# Shaping a minibinder for sulfite reductase subunit gamma

The target is sulfite reductase subunit gamma from Betaproteobacteria: MDASVNLPSLDEEGYLIEPGEWNEDLAVHLARMENVKLTAAHWDVIRFMREYYEAHQVAPDARYVIKHLSQHFGADARNALFKMFAYGYVKQVCKIAGMKRPRAWSTG

The starting binder has 76 residues: QKLTLEQIKNNFYEMNEEYDRTGDYDDFKEFMKDMKKLIKEDLGGDNSEEFKEFMKDMERFKKKLLRKLLIRKLLQ

Co-folded model of the target and the binder:
Amino acid sequence: MDASVNLPSLDEEGYLIEPGEWNEDLAVHLARMENVKLTAAHWDVIRFMREYYEAHQVAPDARYVIKHLSQHFGADARNALFKMFAYGYVKQVCKIAGMKRPRAWSTG
Amino acid sequence: QKLTLEQIKNNFYEMNEEYDRTGDYDDFKEFMKDMKKLIKEDLGGDNSEEFKEFMKDMERFKKKLLRKLLIRKLLQ
Repeated sequence: MDASVNLPSLDEEGYLIEPGEWNEDLAVHLARMENVKLTAAHWDVIRFMREYYEAHQVAPDARYVIKHLSQHFGADARNALFKMFAYGYVKQVCKIAGMKRPRAWSTG
Repeated sequence: QKLTLEQIKNNFYEMNEEYDRTGDYDDFKEFMKDMKKLIKEDLGGDNSEEFKEFMKDMERFKKKLLRKLLIRKLLQ
């Protein structure tokens, strides 16, 4: 195995272990693993996710991402987001953007 | 490109965790409105048992979240 060519270390669930190793070239590879074809709209979400994470040290709730997307998609933002990440928005975008999803351990 | 029932279910159940954690009922109401629109547009005409059970699950979650909000207000 040669993770240095394709991917740094991922955890058991497929999330990037060290968020500081993330870059946009890595995001392309992670998106490929998720079977997501990246468009400009996808990049807008991914970059928002990274900016938010770097400022707050947590992944944003979906409601914040949808508010951001509303600037372009208006009332259609939530449905656009679900179609961009059809197999699980929260899981897929956090994997591609190189961060753990927000979770409440006790509520699971 | 239309989402399948499985894809719509996955997205709905993922959002449940966020609404359980946040209690943001105003955003949840908009979420439910958006989900119903998506279901009508992409799954219009579906009458499978799986679809009917999903619609029941959506209503159960709505009632659960509303109950949690009311309890939170009583305790504040």

The target site centers on a helix bearing Arg78, Phe82 and Lys83, followed by a loop, Phe85 to Lys91, whose backbone offers hydrogen bonds. Asp61, Arg63 and Arg101 form a charged flank. The binder's first helix runs along the loop to that flank, while its second lies against the target helix.

All structures and binding effects here are computed, and none has been tested experimentally. Every change is made to the binder, starting from the best version so far, called the working design. Residues named below belong to the binder if numbered 42 or lower, and otherwise to the target.

## Design 1

The changes p.Asn11His and p.Glu14Asp alter two first-helix residues that hydrogen-bond to the target loop's backbone. Predicted binding is stronger, and both are kept. His11 bonds to the backbone of Phe82 and Phe85 and lies more broadly against the loop, while Asp14 trades its loop contacts for a salt bridge with Arg101. Either could explain the gain.

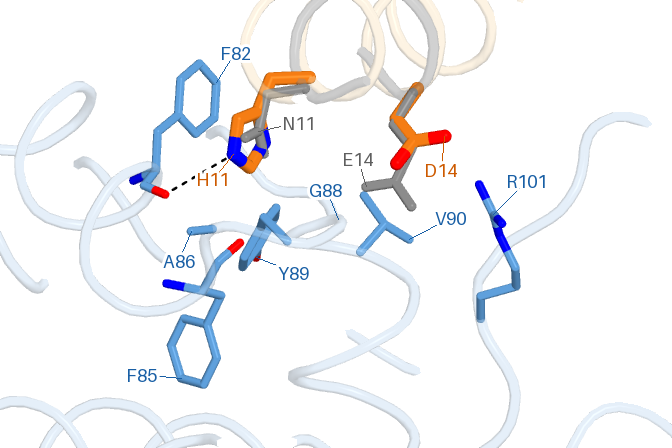
Changes p.Asn11His and p.Glu14Asp, with old side chains gray, new ones orange, and target residues, including Phe82, Phe85 and Arg101, blue. Here and below, any dashes link polar atoms that lie close in one sampled model; the text goes by what most predictions agree on, which may be fewer bonds.

## Design 2

Here p.Glu17Ser and p.Asp24Asn replace the salt-bridge partners of target Arg101 and Arg63, while p.Phe31Trp enlarges a second-helix ring resting on Arg78 and Phe82. This is a far poorer predicted binder. Trp31 keeps the same neighbors, but both bridges disappear, so lost charge pairing may contribute.

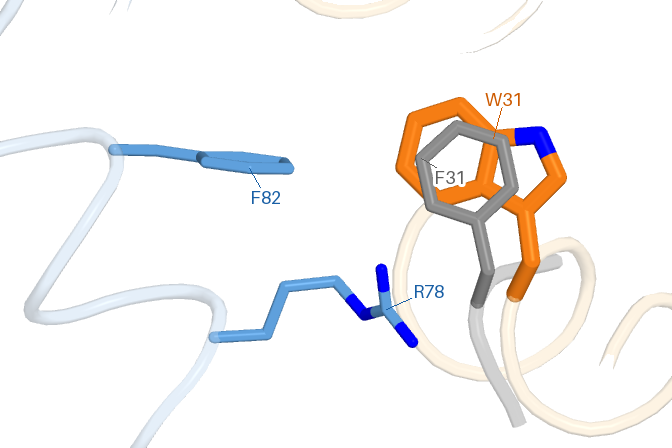
Change p.Phe31Trp beside target Arg78 and Phe82.

## Design 3

The reversal p.His11Asn removes the ring lying against the target loop, and p.Thr22Ser trims a loop residue that grazes Asp61 and Arg63. Predicted binding is much weaker. Asn11 resumes its original, narrower contacts, and Ser22 makes no lasting ones. This suggests histidine matters, although its effect is not isolated.

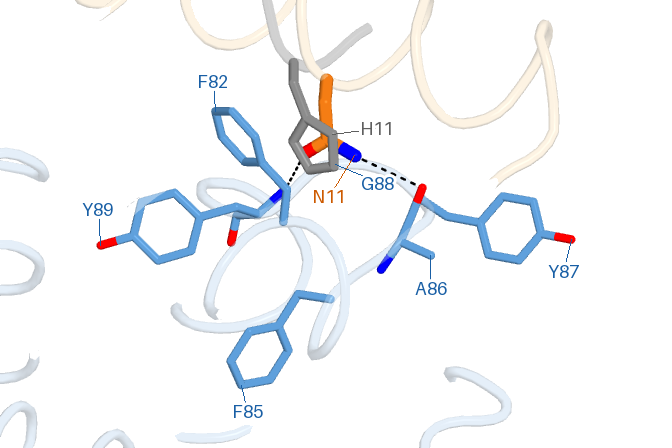
Change p.His11Asn with target Phe82 and Phe85 through Tyr89.

## Design 4

Next come p.Leu3Met, where leucine nestles against target Phe82, Lys83 and Ala86, and p.Asp34Glu, where aspartate pairs with Arg78. They are expected to reduce affinity sharply. Glu34 keeps its bridge, but Met3 only brushes Phe82, and the second helix loses bridges to Asp76 and Lys83. The longer side chains may unsettle that helix.

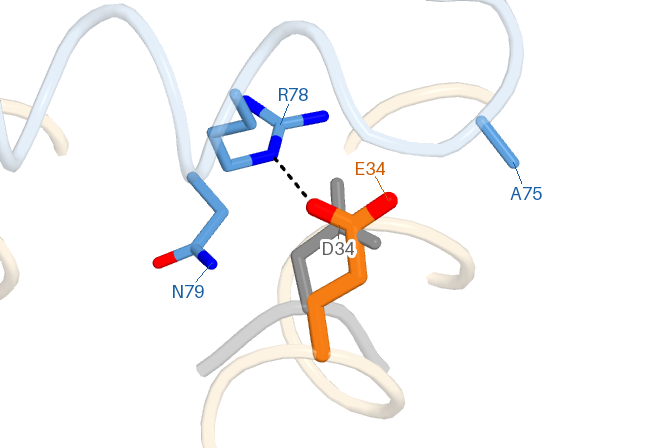
Change p.Asp34Glu near target Ala75, Arg78 and Asn79.

## Design 5

This design combines p.Arg21Asn, p.Asp24Glu and p.Glu30Asp. Arg21 pairs with target Asp61, Asp24 pairs with Arg63, and Glu30 skims Arg78. Predicted binding is about the same, so the working design stays. Asn21 contacts Arg103 instead, while the other two keep their partners. New bridges elsewhere, to Lys91 and Arg63, may offset the lost one.

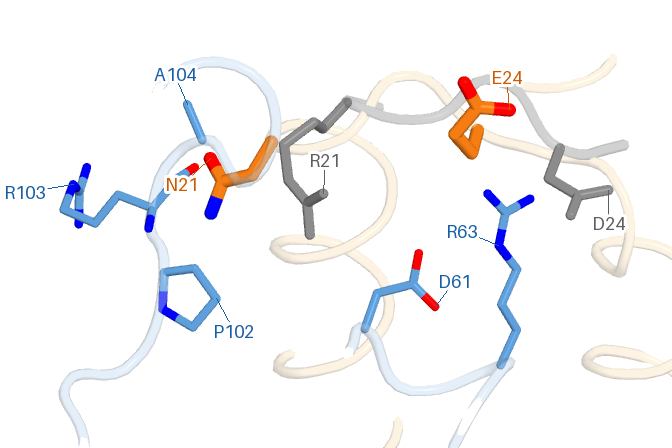
Changes p.Arg21Asn and p.Asp24Glu with target Asp61, Arg63 and Arg103.

## Design 6

The changes p.Asp14Trp, p.Glu17Asp and p.Glu18Asp affect first-helix acids. Asp14 and Glu17 pair with target Arg101, and Glu18 bonds to the backbone of Ala62 and Arg63. By the model, binding is less likely. Trp14 finds nonpolar contacts and Asp18 pairs with Arg63, but the earlier bridges and backbone bonds vanish. The shortened acids may lack reach.

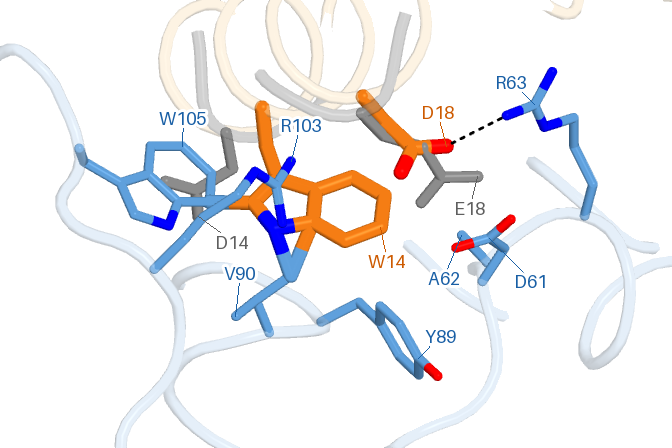
Changes p.Asp14Trp and p.Glu18Asp with target Ala62, Arg63, Val90 and Trp105.

## Design 7

With p.Gln7Asn and p.Phe31Asn, asparagine replaces a glutamine touching target Ala86 and the ring covering Arg78 and Phe82. Predicted binding is far weaker. The model cannot place the binder reliably, so new contacts are unknown. Losing nonpolar cover for Phe82 is a plausible cause.

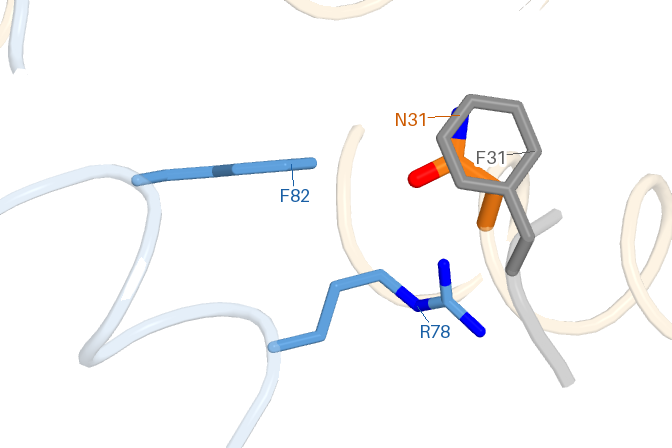
Change p.Phe31Asn with target Arg78 and Phe82.

## Design 8

Now p.Arg21Leu removes the partner of target Asp61, and p.Phe31Asp replaces the ring against Arg78 and Phe82. The pair is predicted to weaken binding greatly, and no dependable arrangement emerges. Burying a charge beside Phe82 could be costly, though the leucine may also contribute.

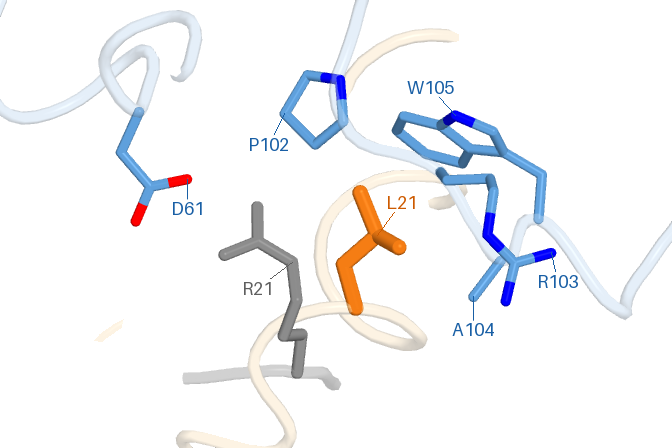
Change p.Arg21Leu near target Asp61 and Pro102 through Trp105.

## Design 9

The changes p.Leu3Met, p.Phe31His and p.Asp42Glu surround the target helix, where Leu3 and Phe31 touch Phe82 and Asp42 pairs with Lys83. The result is a poorer predicted binder. His31 and Glu42 retain their partners, but Met3 touches only Lys83. Thinner nonpolar cover over Phe82 may be responsible.

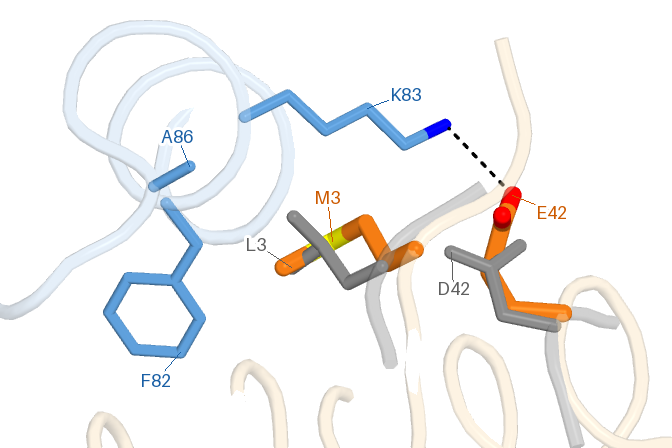
Changes p.Leu3Met and p.Asp42Glu beside target Phe82, Lys83 and Ala86.

## Design 10

Here the changes are p.Asn10Tyr, p.Thr22Asp and p.Lys36Glu. Asn10 and Lys36 have no lasting target contact, and Thr22 grazes Asp61 and Arg63. Predicted binding is much stronger, and all three enter the working design.

Tyr10 lies against Tyr87 and Lys91, Asp22 pairs with Arg63 despite nearby Asp61, and Glu36 stays off the interface. Added aromatic contact and charge pairing may secure the first helix at separate points, though no single change can take the credit.

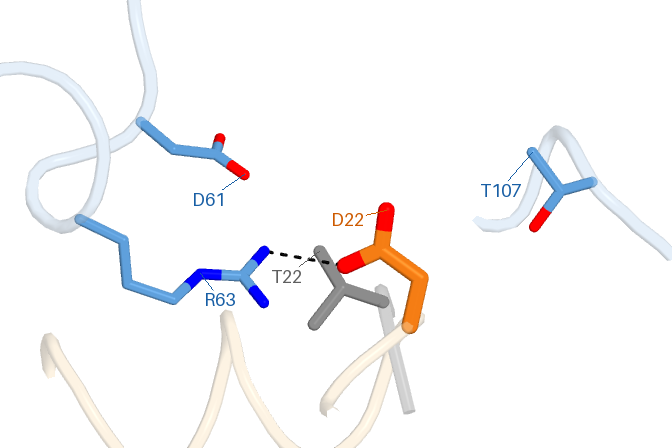
Change p.Thr22Asp near target Asp61, Arg63 and Thr107.

## Design 11

The changes p.Arg21Met and p.Asp42Met neutralize the partners of target Asp61 and Lys83. Modeled affinity falls steeply. Both bridges go, Met21 merely skims Trp105, and the binder shifts, losing contacts from Leu3 and Gln7 to Ala86. The bridges may together help hold it in register.

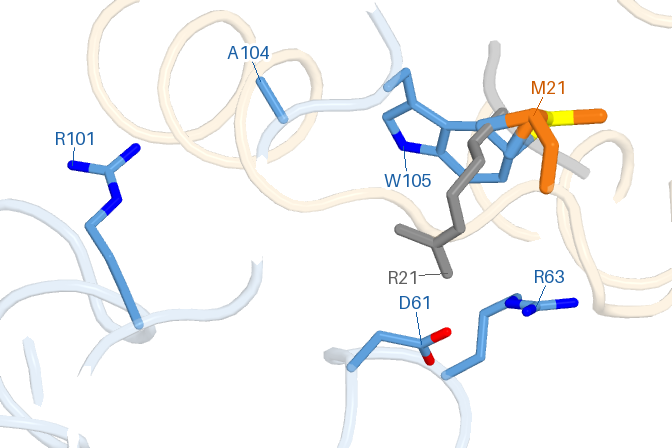
Change p.Arg21Met with target Asp61, Arg63, Arg101 and Trp105.

## Design 12

In p.Asn16Ile and p.Asp24Glu, neither old residue currently has a steady target contact. This is a better predicted binder, and both changes carry forward. Neither new residue engages the target, so contacts do not explain the gain.

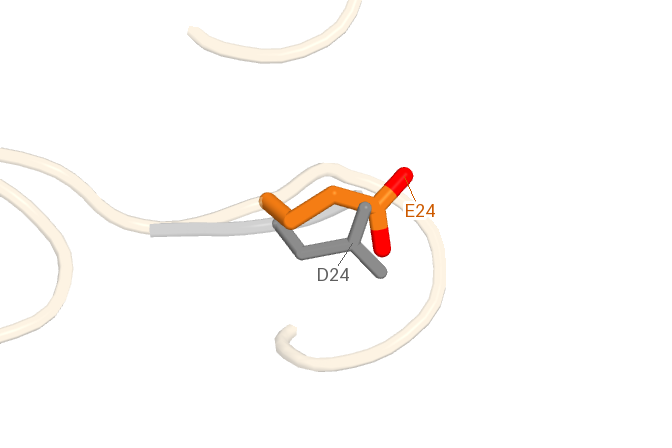
Change p.Asp24Glu, with no target residue close enough to draw.

## Design 13

The pair p.Glu18Phe and p.Asp22Glu alters two partners of target Arg63. Glu18 also bridges to Arg101 and bonds to the target backbone. The design is far less likely to bind, by the model. Phe18 only brushes Asp61, Glu22 disengages, and the binder shifts. A nonpolar ring seems ill suited to this charged patch.

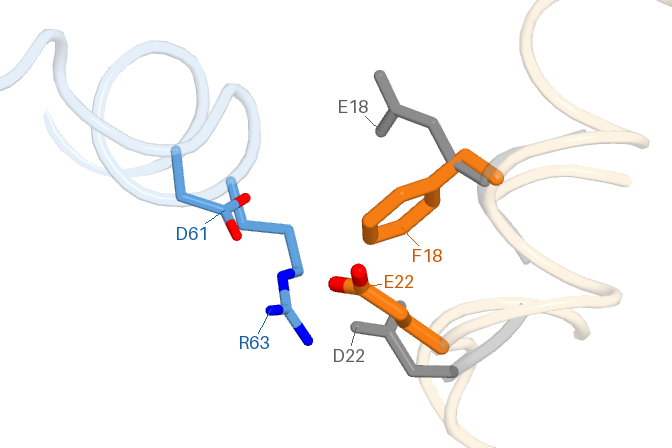
Changes p.Glu18Phe and p.Asp22Glu near target Asp61 and Arg63, with the old binder overlaid on the new pose.

## Design 14

This time p.Leu3Met accompanies p.Asp20Gly. Leu3 touches target Phe82, Lys83 and Ala86, while Asp20 has no regular partner. Predicted binding is weaker. Met3 retains only Phe82, and Asp42 loses its bridge to Lys83. Methionine may fit less snugly, and glycine may loosen the first helix.

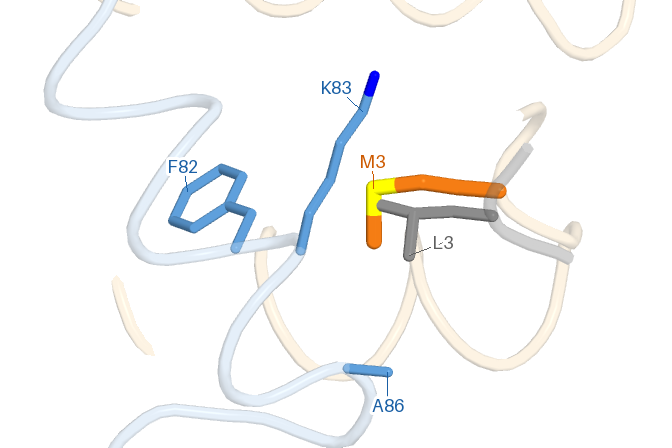
Change p.Leu3Met with target Phe82, Lys83 and Ala86.

## Design 15

Here p.Asp20Pro alters a helical position off the interface, and p.Asp42Leu replaces the partner of target Lys83. A large drop in affinity is predicted. Neither new residue holds onto the target, and Asp14 loses its bond to the Tyr89 backbone. Both the missing bridge and proline's tendency to distort helices could matter.

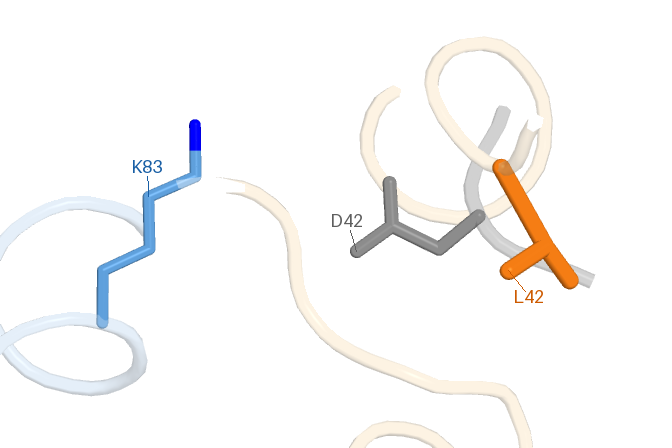
Change p.Asp42Leu near target Lys83.

## Design 16

This design makes p.His11Gln, p.Asp14Glu and p.Leu38Met. His11 and Asp14 bond to the target loop, while Leu38 lightly contacts the target helix. Predicted binding is much weaker. Gln11 keeps the hydrogen bonds but no longer presses against Ala86 and Gly88, whereas Glu14 and Met38 gain contacts. Histidine's shape may therefore matter beyond its bonding.

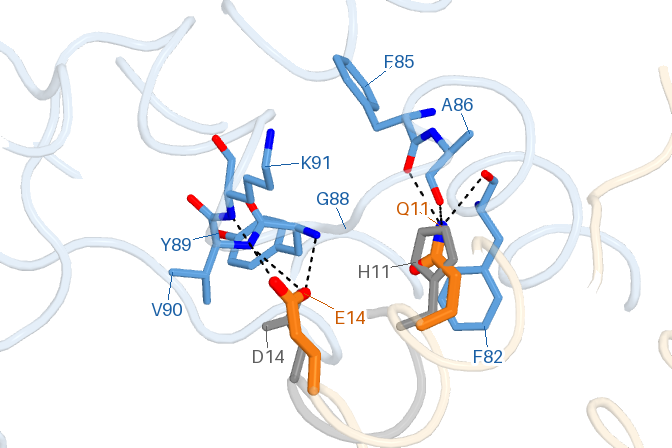
Changes p.His11Gln and p.Asp14Glu with target Phe82, Ala86, Gly88 and Val90.

## Design 17

With p.Asp14Tyr and p.Asp27Pro, one acid bonded to the backbone of target Tyr89 and Val90 is replaced, along with another skimming Arg63 and Arg78. The model finds binding far less likely and gives no trustworthy placement. Tyrosine might crowd the loop, or proline might disturb the second helix.

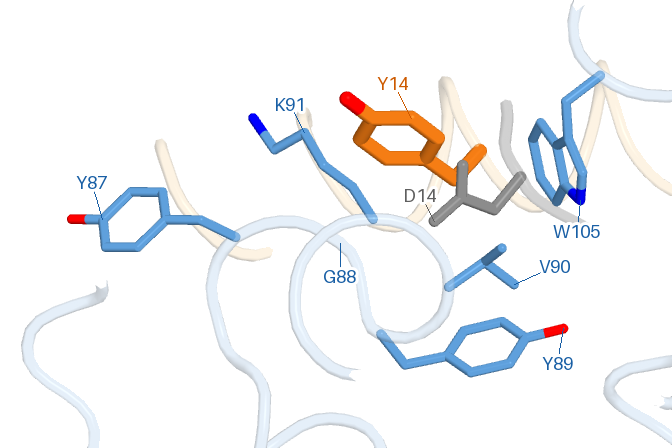
Change p.Asp14Tyr with target Tyr87 through Lys91 and Trp105.

## Design 18

The changes are p.Gln1Leu, p.Lys2Arg and p.Glu18Asp. Gln1 bonds through its backbone to target Lys83, Lys2 grazes that residue, and Glu18 bridges to Arg63 and Arg101. They are expected to reduce affinity greatly. Leu1 keeps its bond, Arg2 makes no lasting contact, and Asp18 loses both bridges. As in design 6, aspartate may be too short to reproduce glutamate's network.

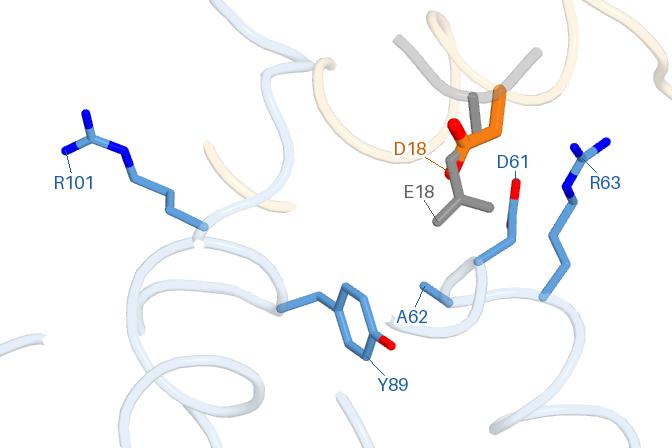
Change p.Glu18Asp with target Asp61, Ala62, Arg63 and Arg101.

## What this target wants from a binder

Design 12 is the best overall and a far better predicted binder than the start: QKLTLEQIKYHFYDMIEEYDRDGEYDDFKEFMKDMEKLIKEDLGGDNSEEFKEFMKDMERFKKKLLRKLLIRKLLQ

It carries p.Asn10Tyr, p.Asn11His, p.Glu14Asp, p.Asn16Ile, p.Thr22Asp, p.Asp24Glu and p.Lys36Glu.

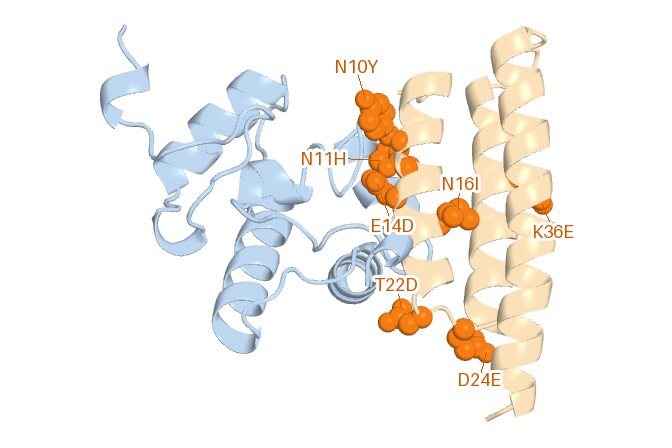
The final complex, with the target pale blue, the binder pale orange, and side chains that differ from the start as orange spheres.

Because changes came in groups, preferences at single positions remain inferences. Against the target's helix and loop, the predictions favor a branched nonpolar Leu3, aromatic Tyr10 and Phe31, and His11 and Asp14 for backbone hydrogen bonds. For its basic residues, they favor acids: Glu17 and the long Glu18 at Arg101, Glu18 and Asp22 at Arg63, Asp34 at Arg78, and Asp42 at Lys83. Binder Arg21 complements target Asp61, though one design tolerates its loss.

The predictions disfavor designs with methionine at binder position 3, bulky rings at 14, a shorter or nonpolar residue at 18, polar or larger replacements at 31, an uncharged residue at 42, or proline or glycine within the helices.